# Antibody Fv variants against ribosomal protein eL18

The target is eL18, a protein of the large ribosomal subunit of Picrophilus torridus. Its site spans helices, strands and loops, mixing exposed hydrophobic side chains with acidic residues and lysines.

Target sequence: MSVKVEKKTDSYLKDTIQKLLERSRESGSVFWRDIAIRLSSSRKNYATVNLGKLQRIASDDDIIVIPGYLLSSGVFNKKIKVSAFKISEKALKKLNDAGSEFVNLVDLASENPKGTNIKIIR

Starting Fv: VH: QVQLVQSGAEVKKPGASVKVSCKASGYDFIFFAINWMRQAPGQGLEWMGWIRVYTGKAKYADKFQGRVTFTLDTSISTAYMELSRLRSDDTAVYYCARMDFVRSALLYWGQGTLVTVSS VL: DVVMTQSPLSLPVTLGQPASISCRSSQSLINSKGDNRLHWYLQKPGQSPQLLIYKASNLLSGVPDRFSGSGSGTDFTLKISRVEAEDVGVYYCMQNFTDPYTFGQGTKLEIK

Folding the sequences together gives this model.
């Protein structure tokens, strides 16, 4: 199963980690540092979450962070806000068709540096 | 820093069309919808609709359905609003805005574009 | 459509005195998480609207703490504990609970 690279190549991961650490230092919260640490490990340790799992465990209006990949398998009709390291094209389309929203980790961290009221799903 | 920069003021005659641009920077353009509002002189704000950038799907307020079209050029991170069959009561300042993801409120606004419709 | 009704529409206030603006919606604005999808904006003369308070009571970072928001469901209030000259402009409540998003008529705050 392939995961679509959102920004693409080698430097995207490094830039993401650096910026998440920066947001954590600036806010004094460990939330984004924890996410950055998870992304610093081997890629086979990243979370892999399908939309079917989000359908089962998320509630409408949740803000969700996935430290890894969001994939498209399963029925999805929840109205939530999701962020992940990467998202497949099909998952993004399904999210948007359901009225849900996606944002990359760095943009979410900029808007919520303390990570308040965010649910982590692995 | 999120920024939305709109095109300059326009003067149009009744029956013409106008196309206002909204160039985004400081964030990943494809993940956010662009909302459009207008404000007639001396009057309140009115929501015209939104467009989701990734899907190109738009929602229009009923009042504007059939006269307004939202389009995109993702290669230059720009959204467009085109209003056709202009009338004098379409004279207004037109705004683009983006919602803050976490706060769920329109936090980032363009500077506004005055469109004047007169004979 | 959700109708948002503000009062007063004109609010002359003496510097240093409190101000209060009411906003009523034609239906409840509470989502499934208990958040009120009601937001307050200030539009200073010649400027774009700027967000002051989101989800009824949450003060945006950088907005002075003399501003506060309260209320739930259908009845909401914006308060300024001590009005300053920089507070002049038109205040709008706005709901984004459901499409179409709608604004109140605006309350013009002036120093008298």
């Amino acid at each position: 199963m392939s995961v679509k690279v959102e920004k693409k190549t080698d430097s995207y991961l490094k830039d993401t980690i650096q910026k998440l650490l920066e947001r954590s230092r600036e806010s004094g919260s460990v939330f984004w540092r924890d996410i950055a640490i998870r992304l610093s490990s081997s890629r086979k340790n990243y979370a892999t979450v399908n939309l079917g799992k989000l359908q089962r465990i998320a509630s409408d209006d949740d803000i969700i962070v996935i430290p890894g990949y969001l994939l498209s398998s399963g029925v999805f009709n929840k109205k939530i806000k999701v962020s992940a390291f990467k998202i497949s094209e099909k998952a993004l389309k399904k999210l948007n068709d359901a009225g849900s929203e996606f944002v990359n980790l760095v943009d979410l961290a900029s808007e919520n540096p303390k990570g308040t009221n965010i649910k982590i799903i692995r | 820093q999120v920024q939305l920069v709109q095109s300059g003021a326009e003067v149009k005659k009744p029956g013409a069309s106008v196309k206002v641009s909204c160039k985004a920077s400081g964030y990943d353009f494809i993940f956010f919808a662009i909302n459009w509002m207008r404000q007639a002189p001396g009057q309140g704000l009115e929501w015209m609709g939104w467009i989701r950038v990734y899907t190109g799907k738009a929602k229009y307020a009923d009042k504007f359905q059939g006269r307004v079209t939202f389009t995109l050029d993702t290669s230059i991170s720009t959204a467009y609003m085109e209003l056709s069959r202009l009338r004098s009561d379409d004279t207004a300042v037109y705004y683009c805005a983006r919602m803050d993801f976490v706060r769920s409120a329109l936090l980032y606004w363009g500077q506004g574009t005055l469109v004047t419709v007169s004979s | 459509d959700v109708v948002m009704t503000q009062s007063p529409l004109s609010l002359p206030v003496t510097l240093g005195q409190p101000a209060s603006i009411s906003c009523r919606s034609s239906q409840s604005l509470i989502n499934s998480k208990g958040d009120n999808r009601l937001h307050w904006y200030l539009q200073k003369p010649g400027q774009s609207p700027q967000l002051l308070i989101y989800k009824a009571s949450n003060l945006l970072s950088g907005v002075p703490d003399r501003f506060s928001g309260s209320g739930s469901g259908t009845d909401f209030t914006l308060k300024i504990s001590r009005v300053e000259a920089e507070d002049v402009g038109v205040y709008y409540c706005m709901q984004n609970f459901t499409d179409p998003y709608t604004f109140g008529q605006g309350t013009k705050l002036e120093i008298k």

HC and LC mark the binder's heavy and light chains, each numbered sequentially rather than by an antibody scheme. Every structure and outcome here is computed, not measured, so a higher score means only better predicted binding. Each variant is compared with the parent sequence, the best design up to that point.

## The interface rim and the CDR-H3 core

Variant 1 combines HC p.Asp28Trp, HC p.Val102Asn and LC p.Ser32Arg. HC Asp28 makes a backbone hydrogen bond to target Asp107, HC Val102 rests against target Ile63 and Asn112, and LC Ser32 hydrogen-bonds to target Asp60 and Asp61. The variant scores far below the parent sequence, with no reliable pose to show which mutation is responsible.

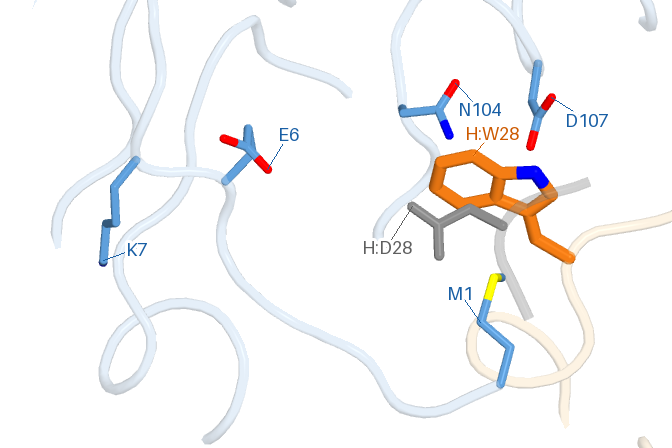
HC p.Asp28Trp near target Asn104 and Asp107, with the old side chain gray, the new one orange and target residues blue. Only one of the repeated predictions is pictured each time, with dashes for its possible hydrogen bonds; the discussion ignores those that don't recur across predictions.

Variant 2 pairs HC p.Asp28Thr, beside target Asp107, with LC p.Lys33Asn. The lysine touches target Asp61, salt-bridges to Asp62 and lies near Lys119. The score is about level. HC Thr28 adds hydrogen bonds to target Asn104 and Asp107, and LC Asn33 bonds to target Asp61, perhaps offsetting the lost salt bridge.

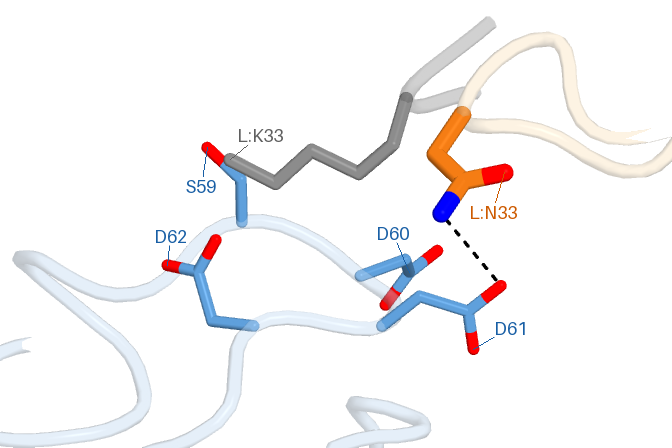
LC p.Lys33Asn beside target Asp60, Asp61 and Asp62.

In variant 3, HC p.Asp28Thr accompanies HC p.Phe101Met. The phenylalanine lies against target Lys81, Glu101, Phe102, Val103 and Leu108, with backbone bonds to Lys81 and Glu111. This pair roughly ties the parent sequence. Methionine keeps those bonds but packs only against target Lys81 and Val103; the threonine's added hydrogen bonds may compensate.

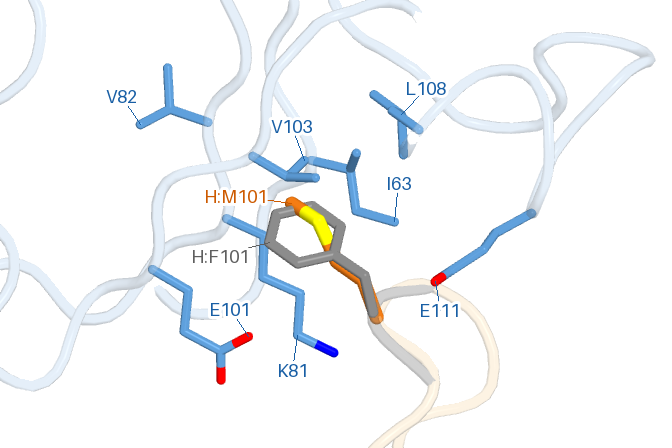
HC p.Phe101Met among target Lys81, Val103 and Leu108.

Variant 4 makes HC p.Asp100Arg, where the aspartate sits against the like-charged target Glu111, and LC p.Lys33Thr, replacing the partner of target Asp62. It scores far below the parent sequence. Charge reversal looks attractive on paper, but without a dependable pose the decline goes unexplained.

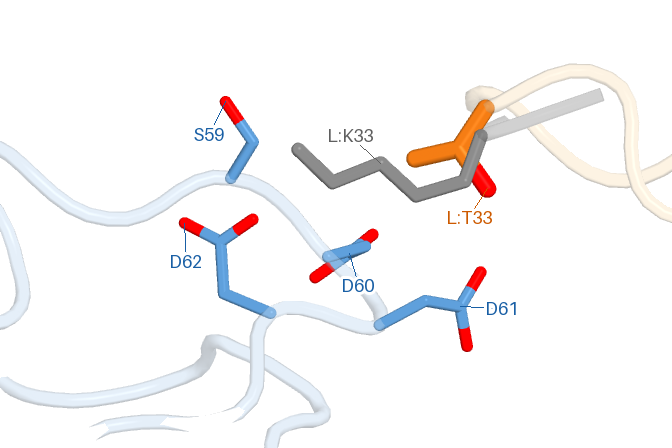
LC p.Lys33Thr facing the target loop from Ser59 to Asp62.

HC p.Phe31Gln and p.Phe101Asn form variant 5. HC Phe31 covers target Leu92, Phe102 and Val103, sharing the last two with HC Phe101. The score falls far below that of the parent sequence, and placement is uncertain. Two polar amides probably cannot replace rings on this hydrophobic patch.

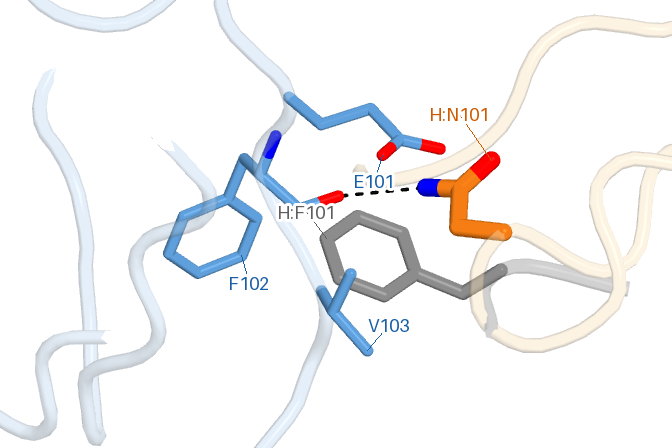
HC p.Phe101Asn with target Glu101, Phe102 and Val103.

Variant 6 carries HC p.Phe31Ser, over that same patch, and LC p.Lys33Tyr, at the bridge to target Asp62. It lands far below the parent sequence and yields no trustworthy complex. Losing both ring packing and a charge pair is a plausible cause.

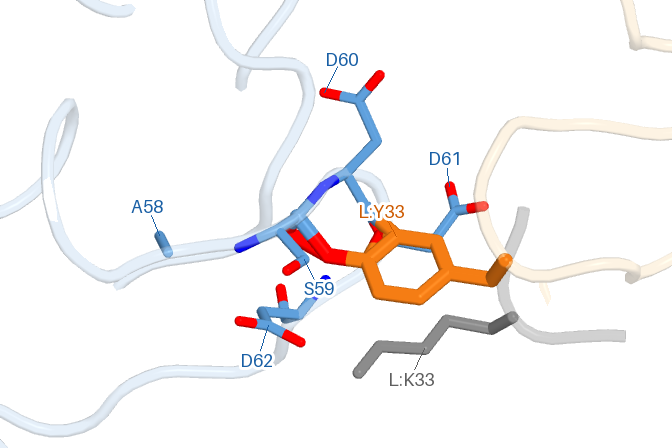
LC p.Lys33Tyr alongside target Asp60, Asp61 and Asp62.

Variant 7 joins HC p.Arg98His to LC p.Lys33Asn, replacing the salt-bridge partners of target Glu111 and Asp62, respectively. Its score is far below the parent sequence's, with the docking unresolved. Because variant 2 tolerates the LC mutation, suspicion falls on losing HC Arg98: histidine is shorter and mostly neutral.

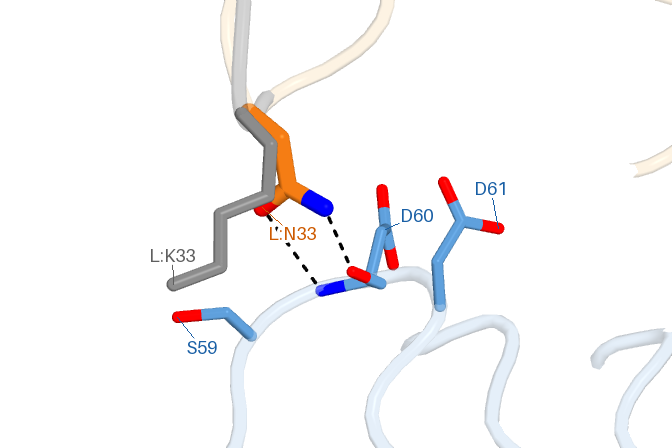
LC p.Lys33Asn with target Ser59, Asp60 and Asp61.

## CDR-H1, CDR-H2 and CDR-L1

Variant 8 introduces HC p.Gly26Tyr, where glycine grazes target Asp107, and LC p.Ser32Arg, where serine bonds to target Asp60 and Asp61. The score is essentially unchanged. The tyrosine finds no lasting partner. The arginine salt-bridges to target Asp60 while LC Asn31 lets go of target Asp61, apparently an even trade.

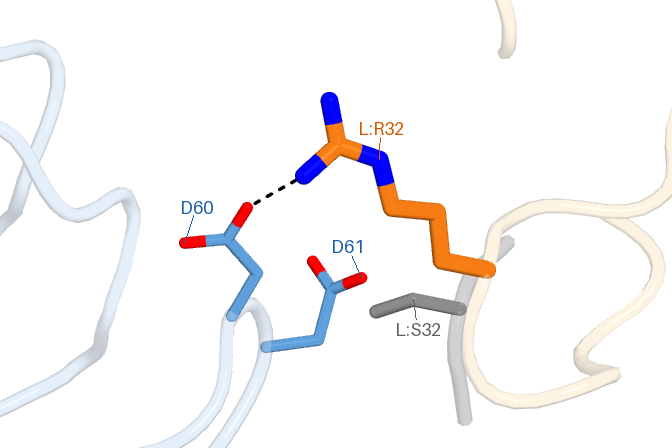
LC p.Ser32Arg next to target Asp60 and Asp61.

Variant 9 has HC p.Phe31Tyr, p.Arg52Tyr and p.Asp100Phe, at residues touching the target's hydrophobic patch, Asn96 and Glu111, respectively. It scores below the parent sequence. HC Tyr31 keeps the patch and adds target Asn104, HC Tyr52 shifts to target Glu101, and HC Phe100 leans on target Glu111. HC Ser104 loses its hydrogen bond to target Lys81, so the added packing may come at a polar cost.

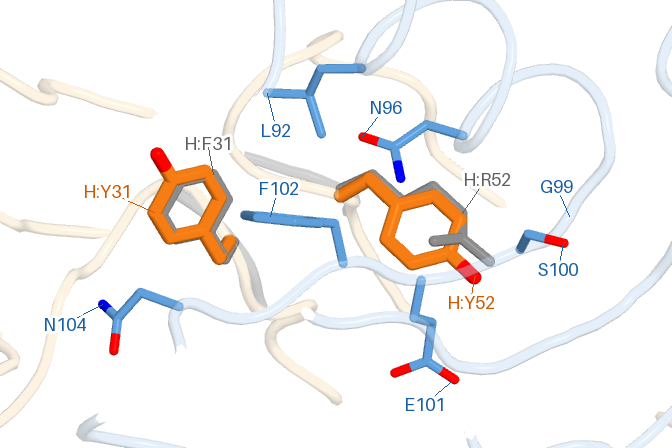
HC p.Phe31Tyr and p.Arg52Tyr with target Leu92, Asn96, Glu101 and Phe102.

For variant 10, HC p.Tyr27Arg alters a residue that only brushes target Asp107, and LC p.Ser32His replaces a partner of target Asp60 and Asp61. The result is far below the parent sequence, with no settled pose. HC Tyr27 might support its loop's shape, though the histidine could also be responsible.

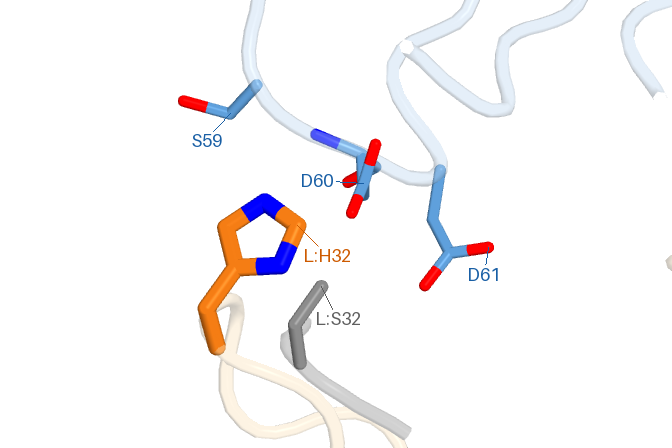
LC p.Ser32His near target Ser59, Asp60 and Asp61.

Variant 11 makes HC p.Phe31Tyr, on the hydrophobic patch, and HC p.Tyr54Phe, whose tyrosine touches only target Leu92. It scores above the parent sequence and replaces it. HC Tyr31 retains the patch, while HC Phe54 spreads across target Glu89, Leu92 and Lys93. Without its hydroxyl, that ring may fit better against the helix's aliphatic carbons, but neither mutation is tested alone.

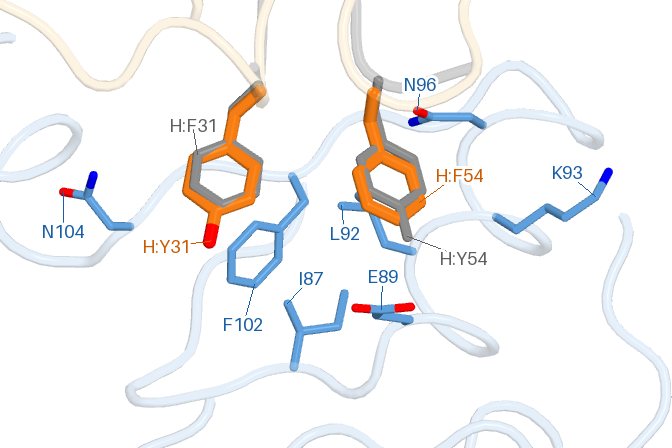
HC p.Phe31Tyr and p.Tyr54Phe with target Glu89, Leu92, Lys93 and Phe102.

Variant 12 reverts that helix-facing ring with HC p.Phe54Tyr and adds HC p.Arg103Lys, at a residue now just skimming target Glu111. It scores on a par with the parent sequence, which stays. The lysine remains marginal, and the ring retreats to target Leu92, while HC Arg52 and Thr55 gain contacts with target Asn96. HC Phe54 therefore seems not to be essential.

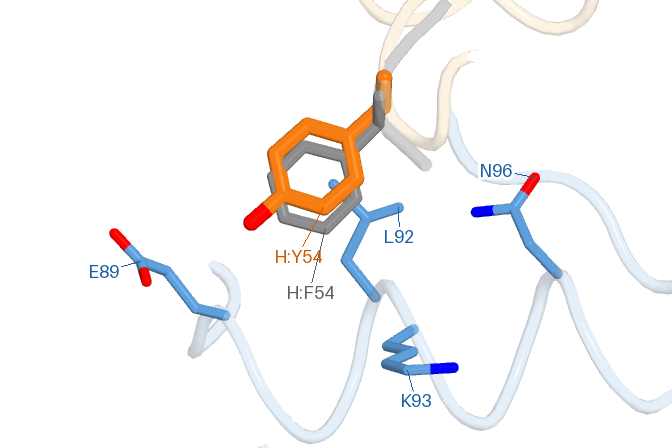
HC p.Phe54Tyr beside target Glu89, Leu92, Lys93 and Asn96.

## Around target Glu111 and Glu101

Variant 13 couples HC p.Tyr27Asn, at the fringe of target Asp107, with HC p.Asp100Tyr, removing the negative charge near target Glu111. The pair scores far below the parent sequence. No credible pose emerges; a disturbed CDR-H1 or excess bulk at HC position 100 could contribute.

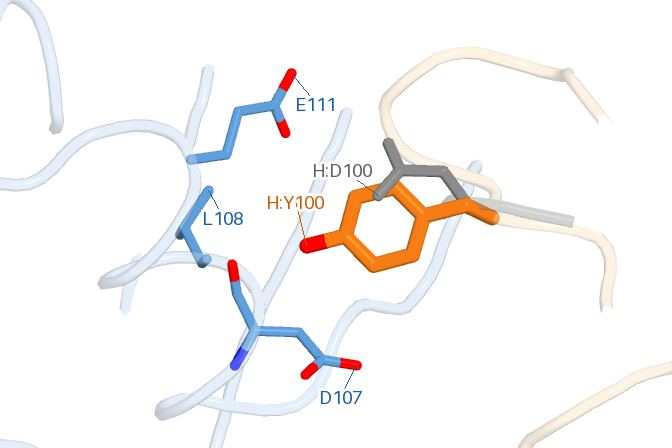
HC p.Asp100Tyr with target Asp107, Leu108 and Glu111.

Variant 14 comprises HC p.Asp100His, HC p.Val102Thr and LC p.Phe97Leu. The aspartate lies near target Glu111, to which the valine now makes a backbone bond; the phenylalanine has no stable target contact. Scoring far above the parent sequence, all three are carried forward. HC His100 packs against target Glu111 and bonds to its backbone, HC Tyr108 also bonds to that glutamate, and HC Thr102 meets target Ile63. Exchanging repulsion for a hydrogen bond is a likely benefit, although the individual contributions cannot be separated.

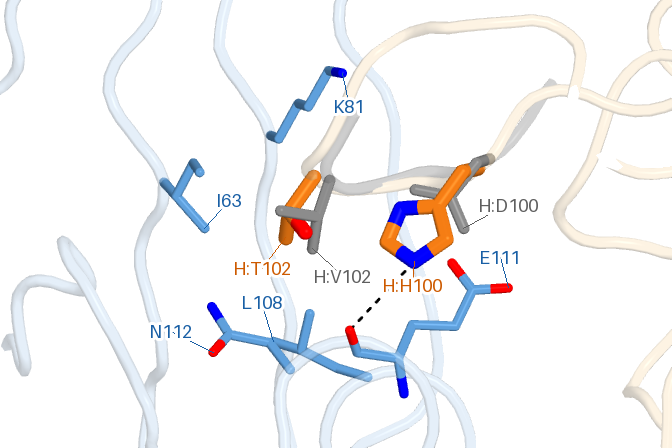
HC p.Val102Thr and p.Asp100His among target Ile63, Glu111 and Asn112.

In variant 15, HC p.Ala33Pro and LC p.Leu59Arg change residues that make no consistent contact with the target. The score edges slightly above, making this the parent sequence. The proline only grazes target Glu101, and the new arginine stays unengaged. HC Arg52 gains a salt bridge to target Glu101 and a bond to the Ser100 backbone, while HC Tyr108 loses its bond. The benefit is probably indirect.

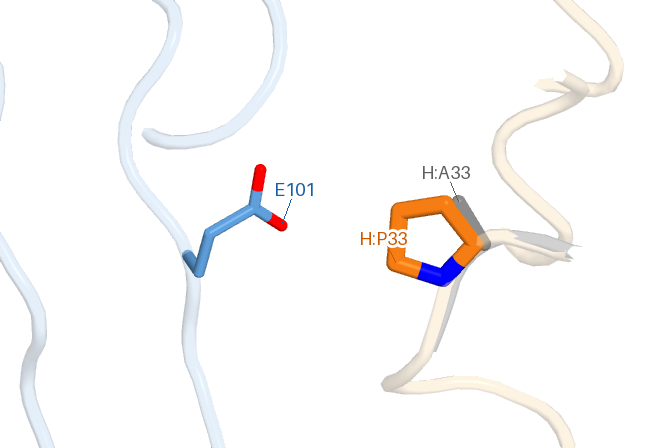
HC p.Ala33Pro near target Glu101.

Variant 16 brings HC p.Thr102Asp, where threonine now touches target Ile63 and Asn112, and HC p.Ser104Gln, where serine bonds to target Lys81. It comes in below the parent sequence. The aspartate bonds to target Asn112 but puts negative charge near Glu111. The glutamine merely touches target Lys81, which also loses its bond to the HC Phe101 backbone. Repulsion and lost bonds probably both count.

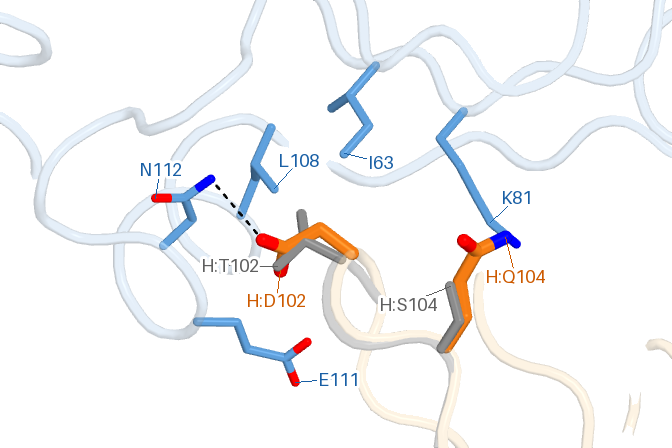
HC p.Thr102Asp and p.Ser104Gln with target Ile63, Lys81, Glu111 and Asn112.

Variant 17 combines HC p.Tyr27Glu, p.Arg98Asn and p.His100Gln. The tyrosine scarcely reaches target Asp107, while the arginine and histidine both hold target Glu111. The score drops far below that of the parent sequence, leaving no convincing pose. Replacing both glutamate partners, and adding an acid near another acid, may explain it.

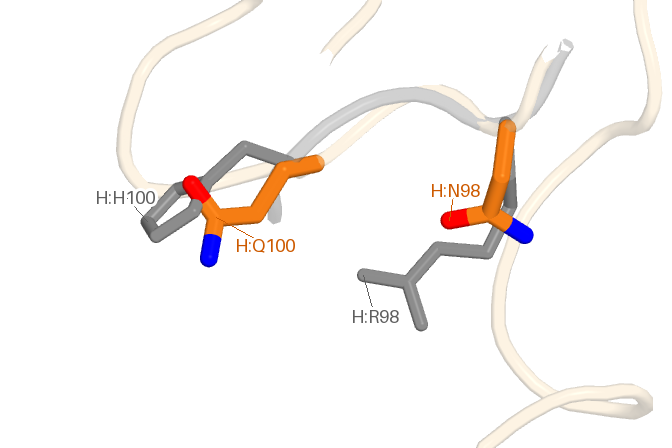
A close view of HC p.His100Gln and p.Arg98Asn.

Variant 18 makes HC p.Arg98Lys, p.Phe101Leu and p.Thr102Ile, at residues contacting target Glu111, the hydrophobic patch, and Ile63 with Asn112, respectively. It scores far below the parent sequence. Lysine keeps the salt bridge and isoleucine packs more widely, but leucine misses target Phe102 and Leu108. HC His100 and Arg52 also lose their bonds to the target backbone. Together, these conservative changes may disturb the fit.

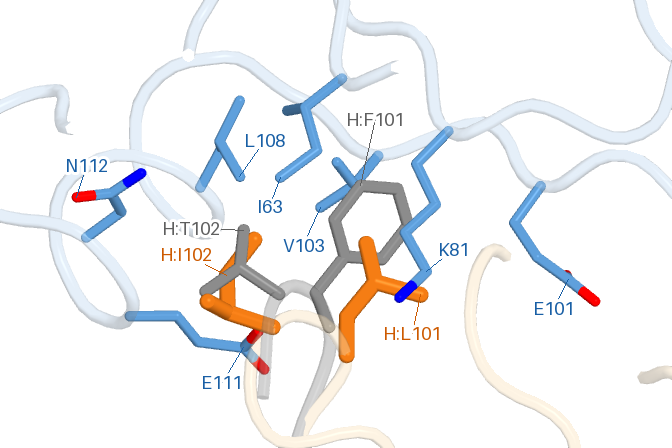
HC p.Phe101Leu and p.Thr102Ile among target Ile63, Lys81, Val103 and Leu108.

## The whole interface

Variant 15 is the best design, scoring far above the start with a confidently predicted interface. It carries HC p.Phe31Tyr, p.Ala33Pro, p.Tyr54Phe, p.Asp100His and p.Val102Thr, plus LC p.Leu59Arg and p.Phe97Leu.

Final Fv: VH: QVQLVQSGAEVKKPGASVKVSCKASGYDFIYFPINWMRQAPGQGLEWMGWIRVFTGKAKYADKFQGRVTFTLDTSISTAYMELSRLRSDDTAVYYCARMHFTRSALLYWGQGTLVTVSS VL: DVVMTQSPLSLPVTLGQPASISCRSSQSLINSKGDNRLHWYLQKPGQSPQLLIYKASNRLSGVPDRFSGSGSGTDFTLKISRVEAEDVGVYYCMQNLTDPYTFGQGTKLEIK

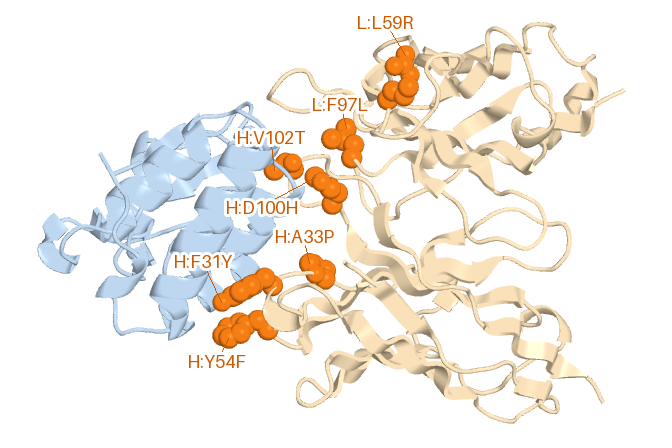
The final complex, with the target pale blue, the binder pale orange and side chains that differ from the start as orange spheres.

The predictions favor aromatic rings at HC 31 and 101 over the target patch of Leu92, Phe102, Val103 and Leu108, and either phenylalanine or tyrosine at HC 54. Methionine at HC 101 is tolerated alongside HC Thr28. Around target Glu111, they favor arginine at HC 98, histidine at HC 100 and a small, uncharged residue such as threonine at HC 102.

Polar contacts complete the modelled interface: HC Arg52 meets target Glu101, HC Ser104 meets target Lys81, and LC 31 to 33 offer hydrogen-bond donors or positive charge to the target's Asp60 to Asp62 loop, with some latitude.

Since every variant combines mutations, the cautions are inferences. The predictions disfavor small polar residues replacing the central rings, acids near target Glu111, lost hydrogen bonds to target Lys81, and replacement of HC Tyr27 or Arg98.